Designing a nanobody against a PIN domain nuclease

The target is a PIN domain nuclease from Rhodopirellula bahusiensis.

Target sequence: MQVLCDTNILVRLANPGDPKHDLTLNALARLSKDGHKRVLVPQCLYEYHVVVTRPVQDNGLGLSGTRAIADIDQLIAINHLMDDEPGIFQKWKSTVGQFKVIGKQAHDARLVAAMDHHGLTCLLTFNDKHFKRFTHLRIVTPDDVVNGGLSGKEK

Starting nanobody, numbered sequentially along the chain: QVQLVETGGGLVQAGGSLRLSCAASGRSISDLDVAWFRQAPGTEREFVALIVTKDNTAYADSVKGRFVISRDNDKNMAYLQMNSLKSEDTAIYYCGAIDDDDEDSSSSFYAGIYWGQGTQVTVSS

Structure prediction before any mutation:
Amino acid sequence: MQVLCDTNILVRLANPGDPKHDLTLNALARLSKDGHKRVLVPQCLYEYHVVVTRPVQDNGLGLSGTRAIADIDQLIAINHLMDDEPGIFQKWKSTVGQFKVIGKQAHDARLVAAMDHHGLTCLLTFNDKHFKRFTHLRIVTPDDVVNGGLSGKEK
Amino acid sequence: QVQLVETGGGLVQAGGSLRLSCAASGRSISDLDVAWFRQAPGTEREFVALIVTKDNTAYADSVKGRFVISRDNDKNMAYLQMNSLKSEDTAIYYCGAIDDDDEDSSSSFYAGIYWGQGTQVTVSS
């Protein structure tokens, strides 16, 4: 199965000092063992750059722009990037209207629009409660994956 | 938001034990993941232990089998039991809280960590 990795997965993977780094590694290892493929979309890479270059006092990682781009190149090299395409914006606009999405939730709705456009149905994220309204998607956390692979969210 | 205060630090002999406490206020700890970090002089802050909201735990390799993280939701407290202490464990220990589903976080894409002020642990021979 193709599994989209949310931004918070990528940030925690890239930061060995993050308290959820090992949990993230173990979840990704379990997905690979079970024969699943990791997928990226550009939104998560744009958001990765924002987080990792933001100052530490502002809940970033304080990395240089040069280091952030090198990280992105590595992420693209080892994962399958599904690029932006025409139609994702209109799916986002429809999704925001249909689910009455407001504020920061608009970023989550954009990710859902990209998933719907590419026919992706599974999201790996730490922010699982933010996606509960999108019941057509399988939303799994790293903790879910470590304990049961993808089987915990089939129902 | 959440405020965290660490207590229980101090001077202890190598091989000894110490229990750190982390008092949370402003939010219920039952809705948060809790982590302990430490920082020795001249080093970066390093991960020590994590307990997630479903009580699964994780530990840095350097502390596995010696440290135990726990929490008491009724008292709104988290704990780090440190056993078989070594001089290498000397550091300022920080309690951190994470709410991955908090819309008020500083980043809509990544939950930051709410830090306490830290408590000093010194292990002497």

All structures and binding outcomes here are computed predictions, and none comes from a laboratory measurement.

The first variant makes the substitution N56T in the nanobody's CDR2, and it is predicted to bind better than the starting design. The original asparagine rests against the target's D143 and hydrogen-bonds to it. Threonine stays against D143 but forms its hydrogen bond with the target's N147, so its short, polar side chain seems a good fit for this stretch of helix. Elsewhere, the binder's K54 gains a salt bridge to the target's D128, while the binder's A111 loses a backbone hydrogen bond to the target's R12. N56T is carried forward.

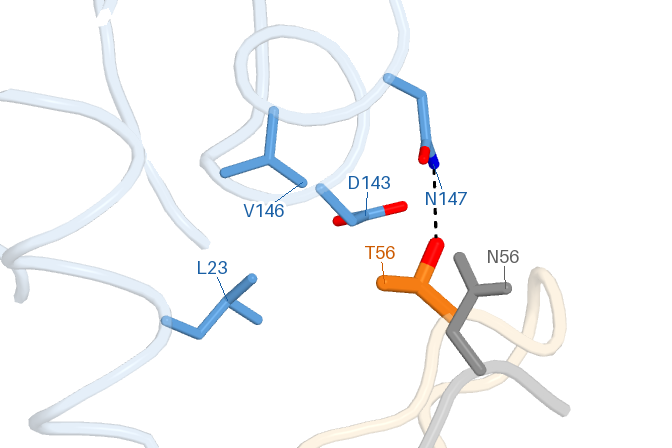
N56T near the target's D143 and N147, with the old side chain in gray, the new one in orange and target residues in blue. These views use one predicted model apiece and draw its polar contacts as dashes; only those that persist from model to model count as bonds in the text.

Next comes D100S in CDR3, and the predicted effect is strongly negative. In the best design so far, D100 forms salt bridges with the target's R12 and K20, lies against its F126 and makes a backbone hydrogen bond to its N127. With serine, the model cannot place the nanobody on the target with confidence, so there are no new contacts to examine. The likely cause is that a small, neutral side chain cannot pair with these positively charged residues as a carboxylate does.

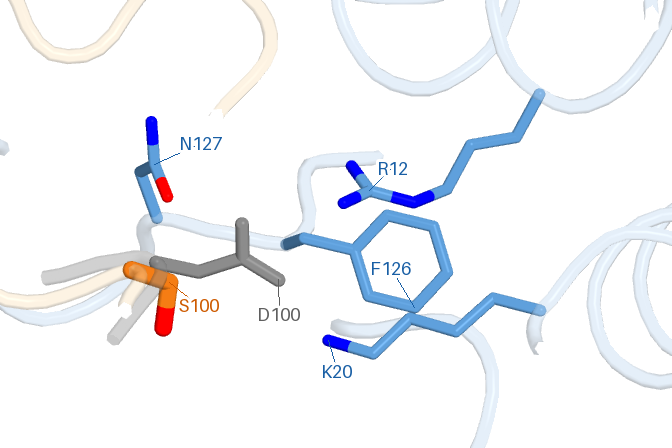
D100S, shown with the target's R12, K20, F126 and N127.

With D100I at the same position, the nanobody is predicted to bind worse. Isoleucine only grazes the target's K20 and K129, and the aspartate's salt bridges are gone. The neighboring binder residue D101 gains a salt bridge to K129 but loses its contact with the target's N127, and this rearrangement apparently falls short of compensating. A hydrocarbon side chain has little to offer a charged site, and the aspartate stays.

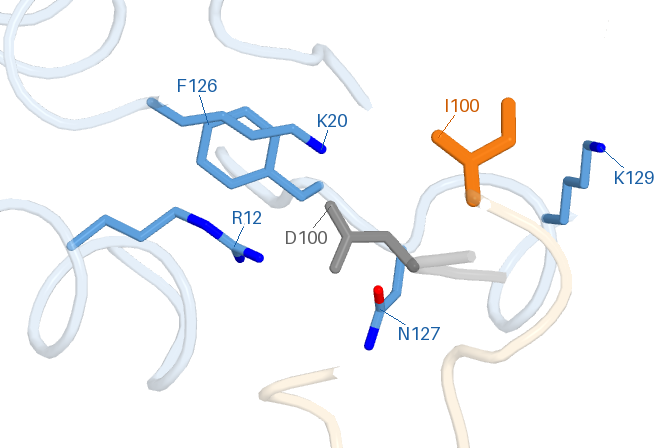
D100I among the target's R12, K20, F126, N127 and K129.

The CDR2 substitution L50S has a large negative predicted effect. The binder's leucine sits against the target's P19 and K20, and the serine variant yields no reliable model of the complex. A proline ring and the carbon chain of a lysine both suit a nonpolar partner. Serine is smaller and polar, and probably leaves that surface poorly covered. Leucine is retained.

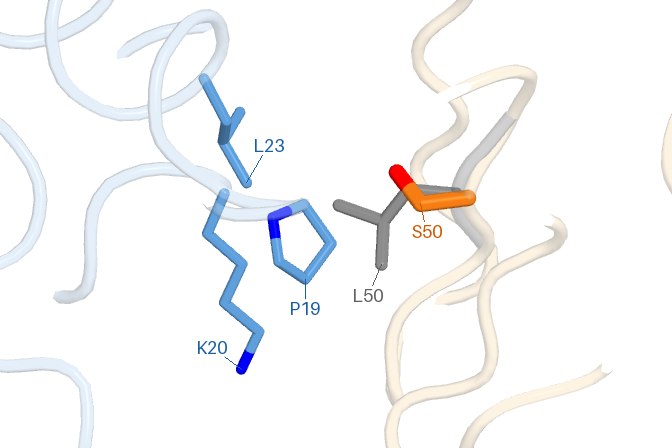
L50S, with the variant laid onto the earlier design's pose beside the target's P19, K20 and L23.

Changing CDR3 with S105D gives a variant that is predicted to bind much better. The serine only brushes the target's H130, and the aspartate only brushes the target's K104, so the direct contacts do not explain a gain this large. A negative charge near that lysine may be favorable even without a close pairing. There are shifts elsewhere too: the binder's F109 settles against the target's T7 and E47, while the salt bridge from the binder's K54 to the target's D128 disappears. The best design so far now carries N56T and S105D.

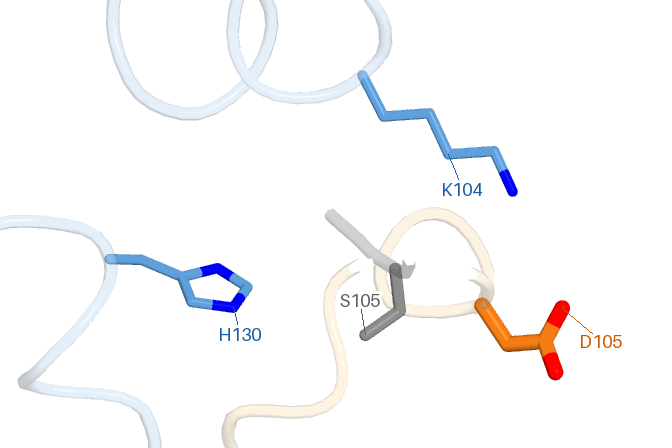
S105D alongside the target's K104 and H130.

The following variant combines S106D and S108P, both in CDR3, and the predicted effect is positive. Position 106 stays at the fringe, trading faint contact with the target's K104 and H130 for faint contact with its R54 and D58. Proline at 108 keeps the backbone hydrogen bond that serine made to the target's R54. Nearby, the binder's D105 now forms a salt bridge with K104 and its D101 leans on H130, although its F109 leaves the target's T7. Proline restricts the backbone and might steady the loop, but the substitutions arrive together and neither can be given the credit. Both are kept.

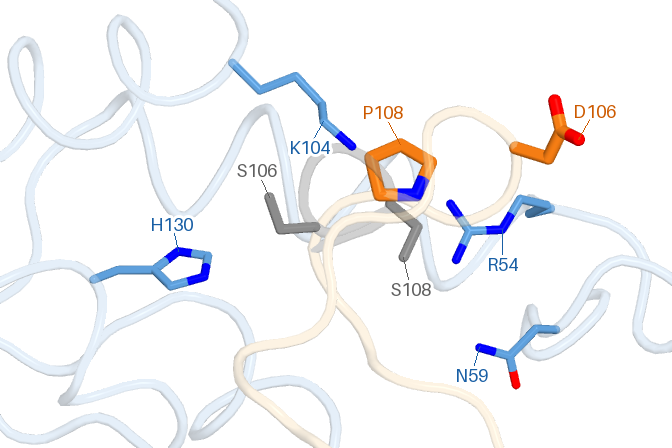
S106D and S108P, shown with the target's R54, N59, K104 and H130.

D100Q, made on this updated design, is predicted to bind far worse. Where aspartate forms salt bridges with the target's R12 and K20 and sits against its F126 and N127, glutamine makes only glancing contact with those residues. The binder's D101 also loses its hydrogen bonds with the target's K129 and H130. Glutamine is polar, but it is longer than aspartate and uncharged. Together with serine and isoleucine, it suggests that the negative charge is what this position needs, so D100 remains.

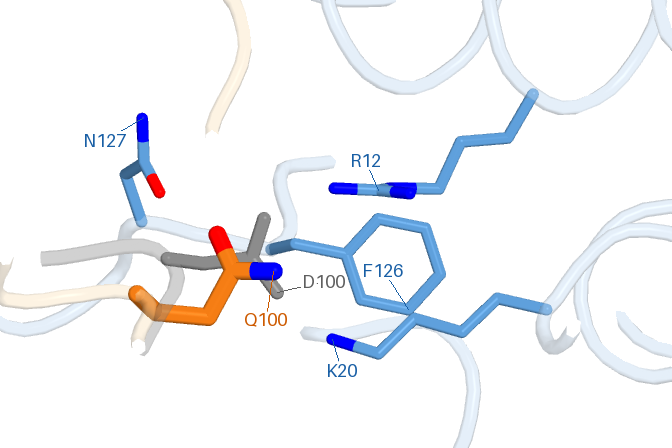
D100Q next to the target's R12, K20, F126 and N127.

Pairing V52T in CDR2 with Y110F in CDR3 has a strongly negative predicted effect. Threonine keeps the valine's contact with the target's D143 and adds a hydrogen bond to it. The change at 110 is more extensive. Tyrosine lies against the target's V11, R12, D18, V51 and N59, hydrogen-bonds to N15 and D18, and makes a backbone hydrogen bond to N59. Phenylalanine touches just N59 and L61, and the binder's D100 also comes away from the target's F126 and N127. The missing tyrosine hydroxyl is a plausible cause, since it could anchor the ring among polar residues, but neither substitution is tested alone. Both are dropped.

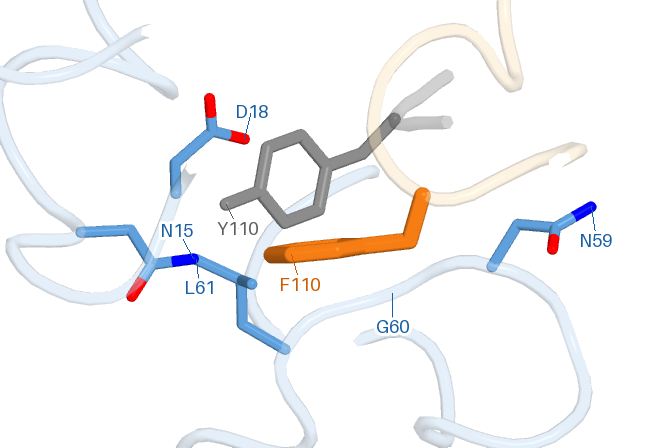
Y110F near the target's N15, D18, N59 and L61, with the old binder laid onto the new pose.

Back in CDR2, the T56H variant is predicted to bind worse. Histidine preserves the threonine's contact with the target's D143 and its hydrogen bond to N147, and it also rests against N147, so the local contacts give no clear reason for the decline. Farther away, the binder's I98 loses touch with the target's K20, and the binder's D101 with the target's H130. The bulkier ring may nudge the nanobody slightly out of position. Threonine stays.

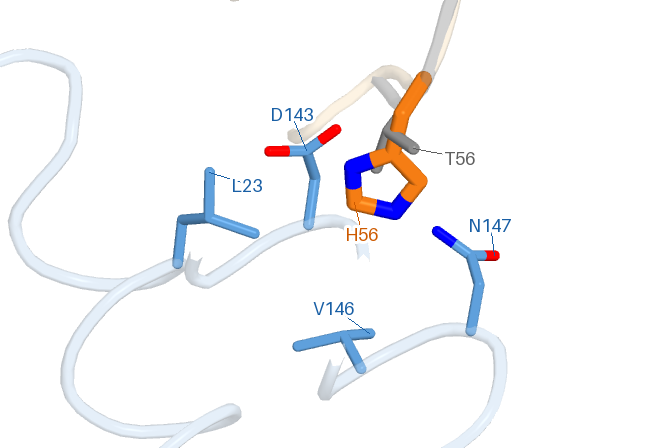
T56H beside the target's D143, V146 and N147.

For F109V in CDR3, the predicted effect is large and negative. The phenylalanine ring lies across E47, V50 and V51 on a target helix. Valine contacts the target's T7 and E47 but no longer reaches V50 or V51. The surrounding loop suffers as well, losing the salt bridge from D105 to the target's K104 and the backbone hydrogen bond from P108 to the target's R54. Being hydrophobic is apparently not enough here without the size to cover the patch, and the substitution is discarded.

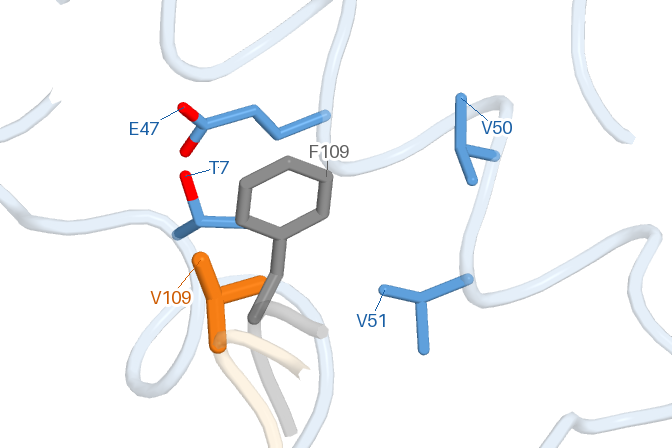
F109V, shown with the target's T7, E47, V50 and V51.

The substitution D33V, in CDR1, gives a nanobody predicted to bind much worse. The binder's D33 lies against the target's K20 and forms a salt bridge with it. With valine, no dependable binding arrangement emerges. Valine cannot balance the lysine's charge, which suggests that this pairing matters even with the binder's D100 still available to the same lysine. D33 is retained.

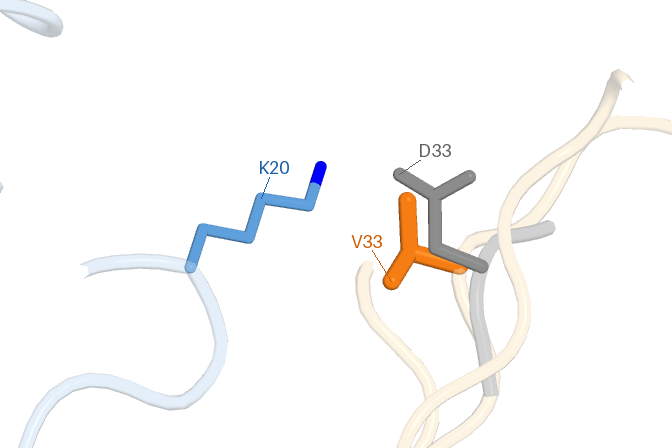
D33V, with the variant laid onto the earlier design's pose next to the target's K20.

F109Y leaves predicted binding about the same. Tyrosine covers the target's E47, V50 and V51 just as phenylalanine does, and its hydroxyl finds no hydrogen-bonding partner on the target. Set beside the valine result, this points to the aromatic ring as the useful feature. The best design so far keeps its phenylalanine.

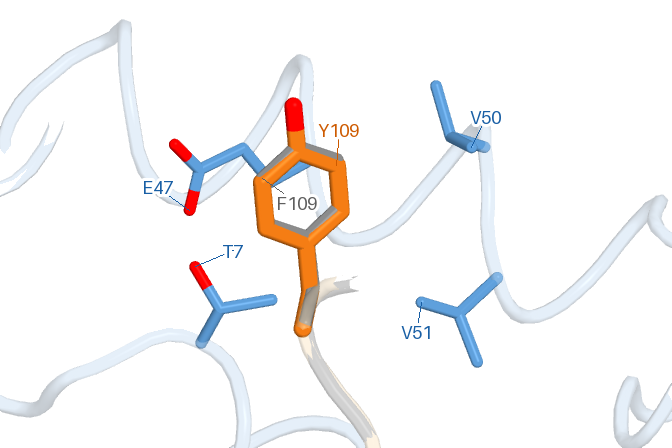
F109Y against the target's E47, V50 and V51.

Made together, D33N in CDR1 and L50I in CDR2 have a strongly negative predicted effect. Before the change, D33 forms its salt bridge with the target's K20, and L50 rests on the target's P19 and K20. Afterward, the model has no trustworthy placement for the nanobody. Both changes look conservative, but asparagine removes the charge, and isoleucine branches closer to the backbone than leucine does. Charge loss would agree with the D33V result, though a poorer fit at 50 could also be responsible. Neither is carried forward.

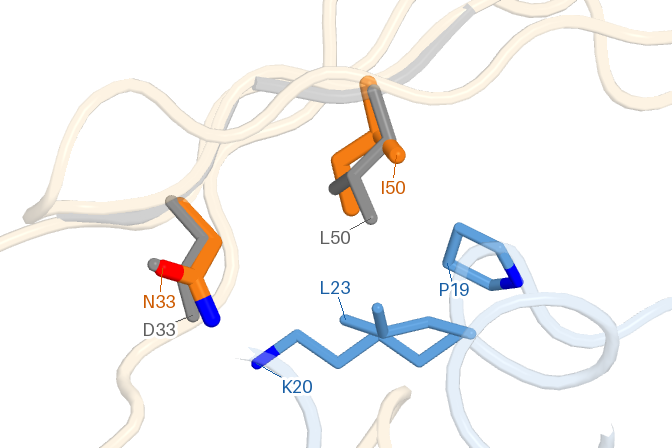
D33N and L50I, with the variant laid onto the earlier design's pose near the target's P19, K20 and L23.

With T56E in CDR2, the design is predicted to bind far worse. Threonine touches the target's D143 and hydrogen-bonds to its N147, whereas the glutamate variant cannot be modelled in a convincing complex. Glutamate would bring a negative charge close to the target's D143 and D144, so repulsion is a reasonable inference. Of the residues tried here, the compact, neutral threonine fares best, and it remains.

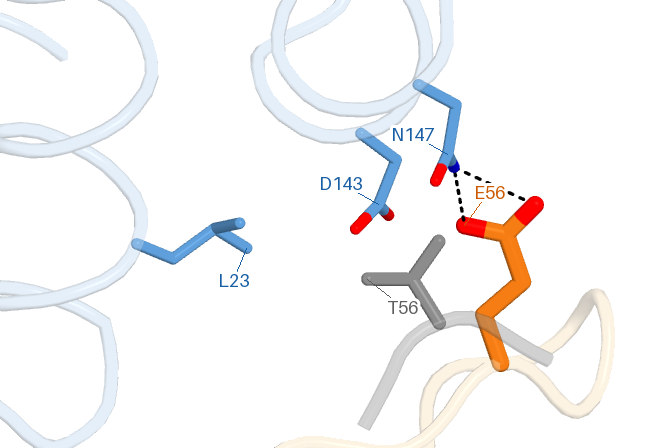
T56E, shown with the target's L23, D143 and N147.

The CDR3 substitution E103D has an essentially neutral predicted effect. Glutamate rests against the target's K104. Aspartate keeps that contact and adds a backbone hydrogen bond to K104 and a hydrogen bond to the target's H130. These additions bring no clear benefit, perhaps because they have to compete with water. Either acidic residue seems acceptable, and E103 stays.

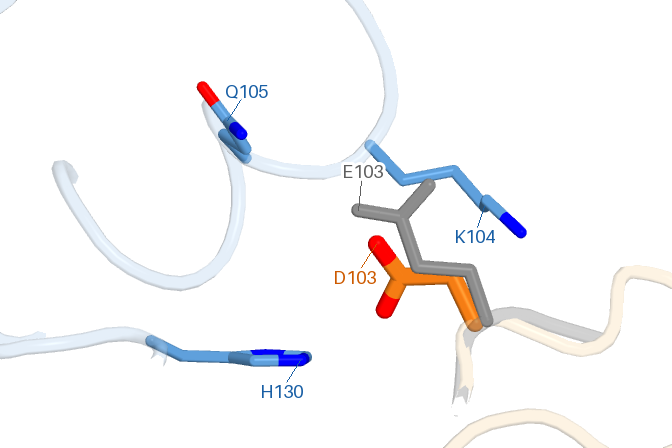
E103D near the target's K104, Q105 and H130.

F109G removes the side chain from this CDR3 position, and the variant is predicted to bind much worse. In place of the ring's contacts with the target's E47, V50 and V51, glycine just skims the target's N8. The binder's P108 moves onto the vacated patch but gives up its backbone hydrogen bond to the target's R54, and the binder's Y110 no longer lies against the target's N59. As with valine, losing the large ring seems to disturb the neighboring residues too, and phenylalanine is kept.

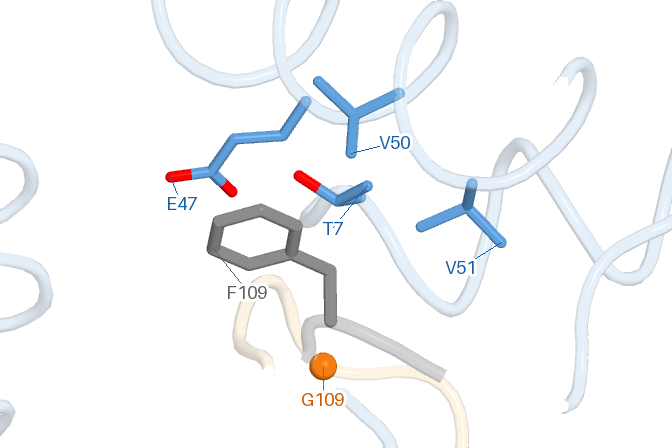
F109G, shown with the target's T7, E47, V50 and V51.

The best design overall carries N56T, S105D, S106D and S108P. It has a confidently modelled interface and is predicted to bind much better than the starting nanobody.

Final sequence: QVQLVETGGGLVQAGGSLRLSCAASGRSISDLDVAWFRQAPGTEREFVALIVTKDTTAYADSVKGRFVISRDNDKNMAYLQMNSLKSEDTAIYYCGAIDDDDEDDDSPFYAGIYWGQGTQVTVSS

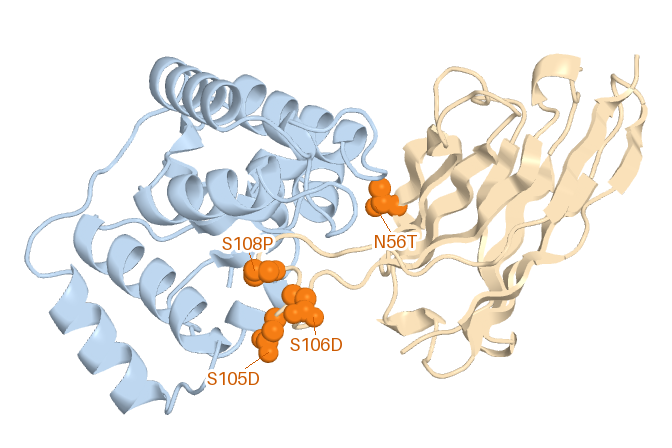
The whole final complex, with the target in pale blue, the binder in pale orange and the side chains that differ from the start as orange spheres.

For this target, the predictions favor a binder that places acidic side chains opposite its basic residues: D33 against the target's K20, D100 against its R12 and K20, and D105 near its K104. Position 103 accepts either glutamate or aspartate, and D106 and P108 are supported only as a pair. Binder position 56 faces an acidic area around the target's D143 and does best with a small, neutral hydrogen-bonding residue such as threonine.

The predictions also favor leucine at binder position 50, which covers the target's P19 along with the binder's F37, F47, I98 and I113. Position 109 needs an aromatic ring, phenylalanine or tyrosine, over the target's E47, V50 and V51. Tyrosine at 110 is worth keeping for its hydrogen bonds to the target's N15 and D18, though that evidence comes from a combined change. The changes to avoid are removing the charge at 33 or 100, putting a small side chain at 50 or 109, and placing a bulky or negatively charged one at 56.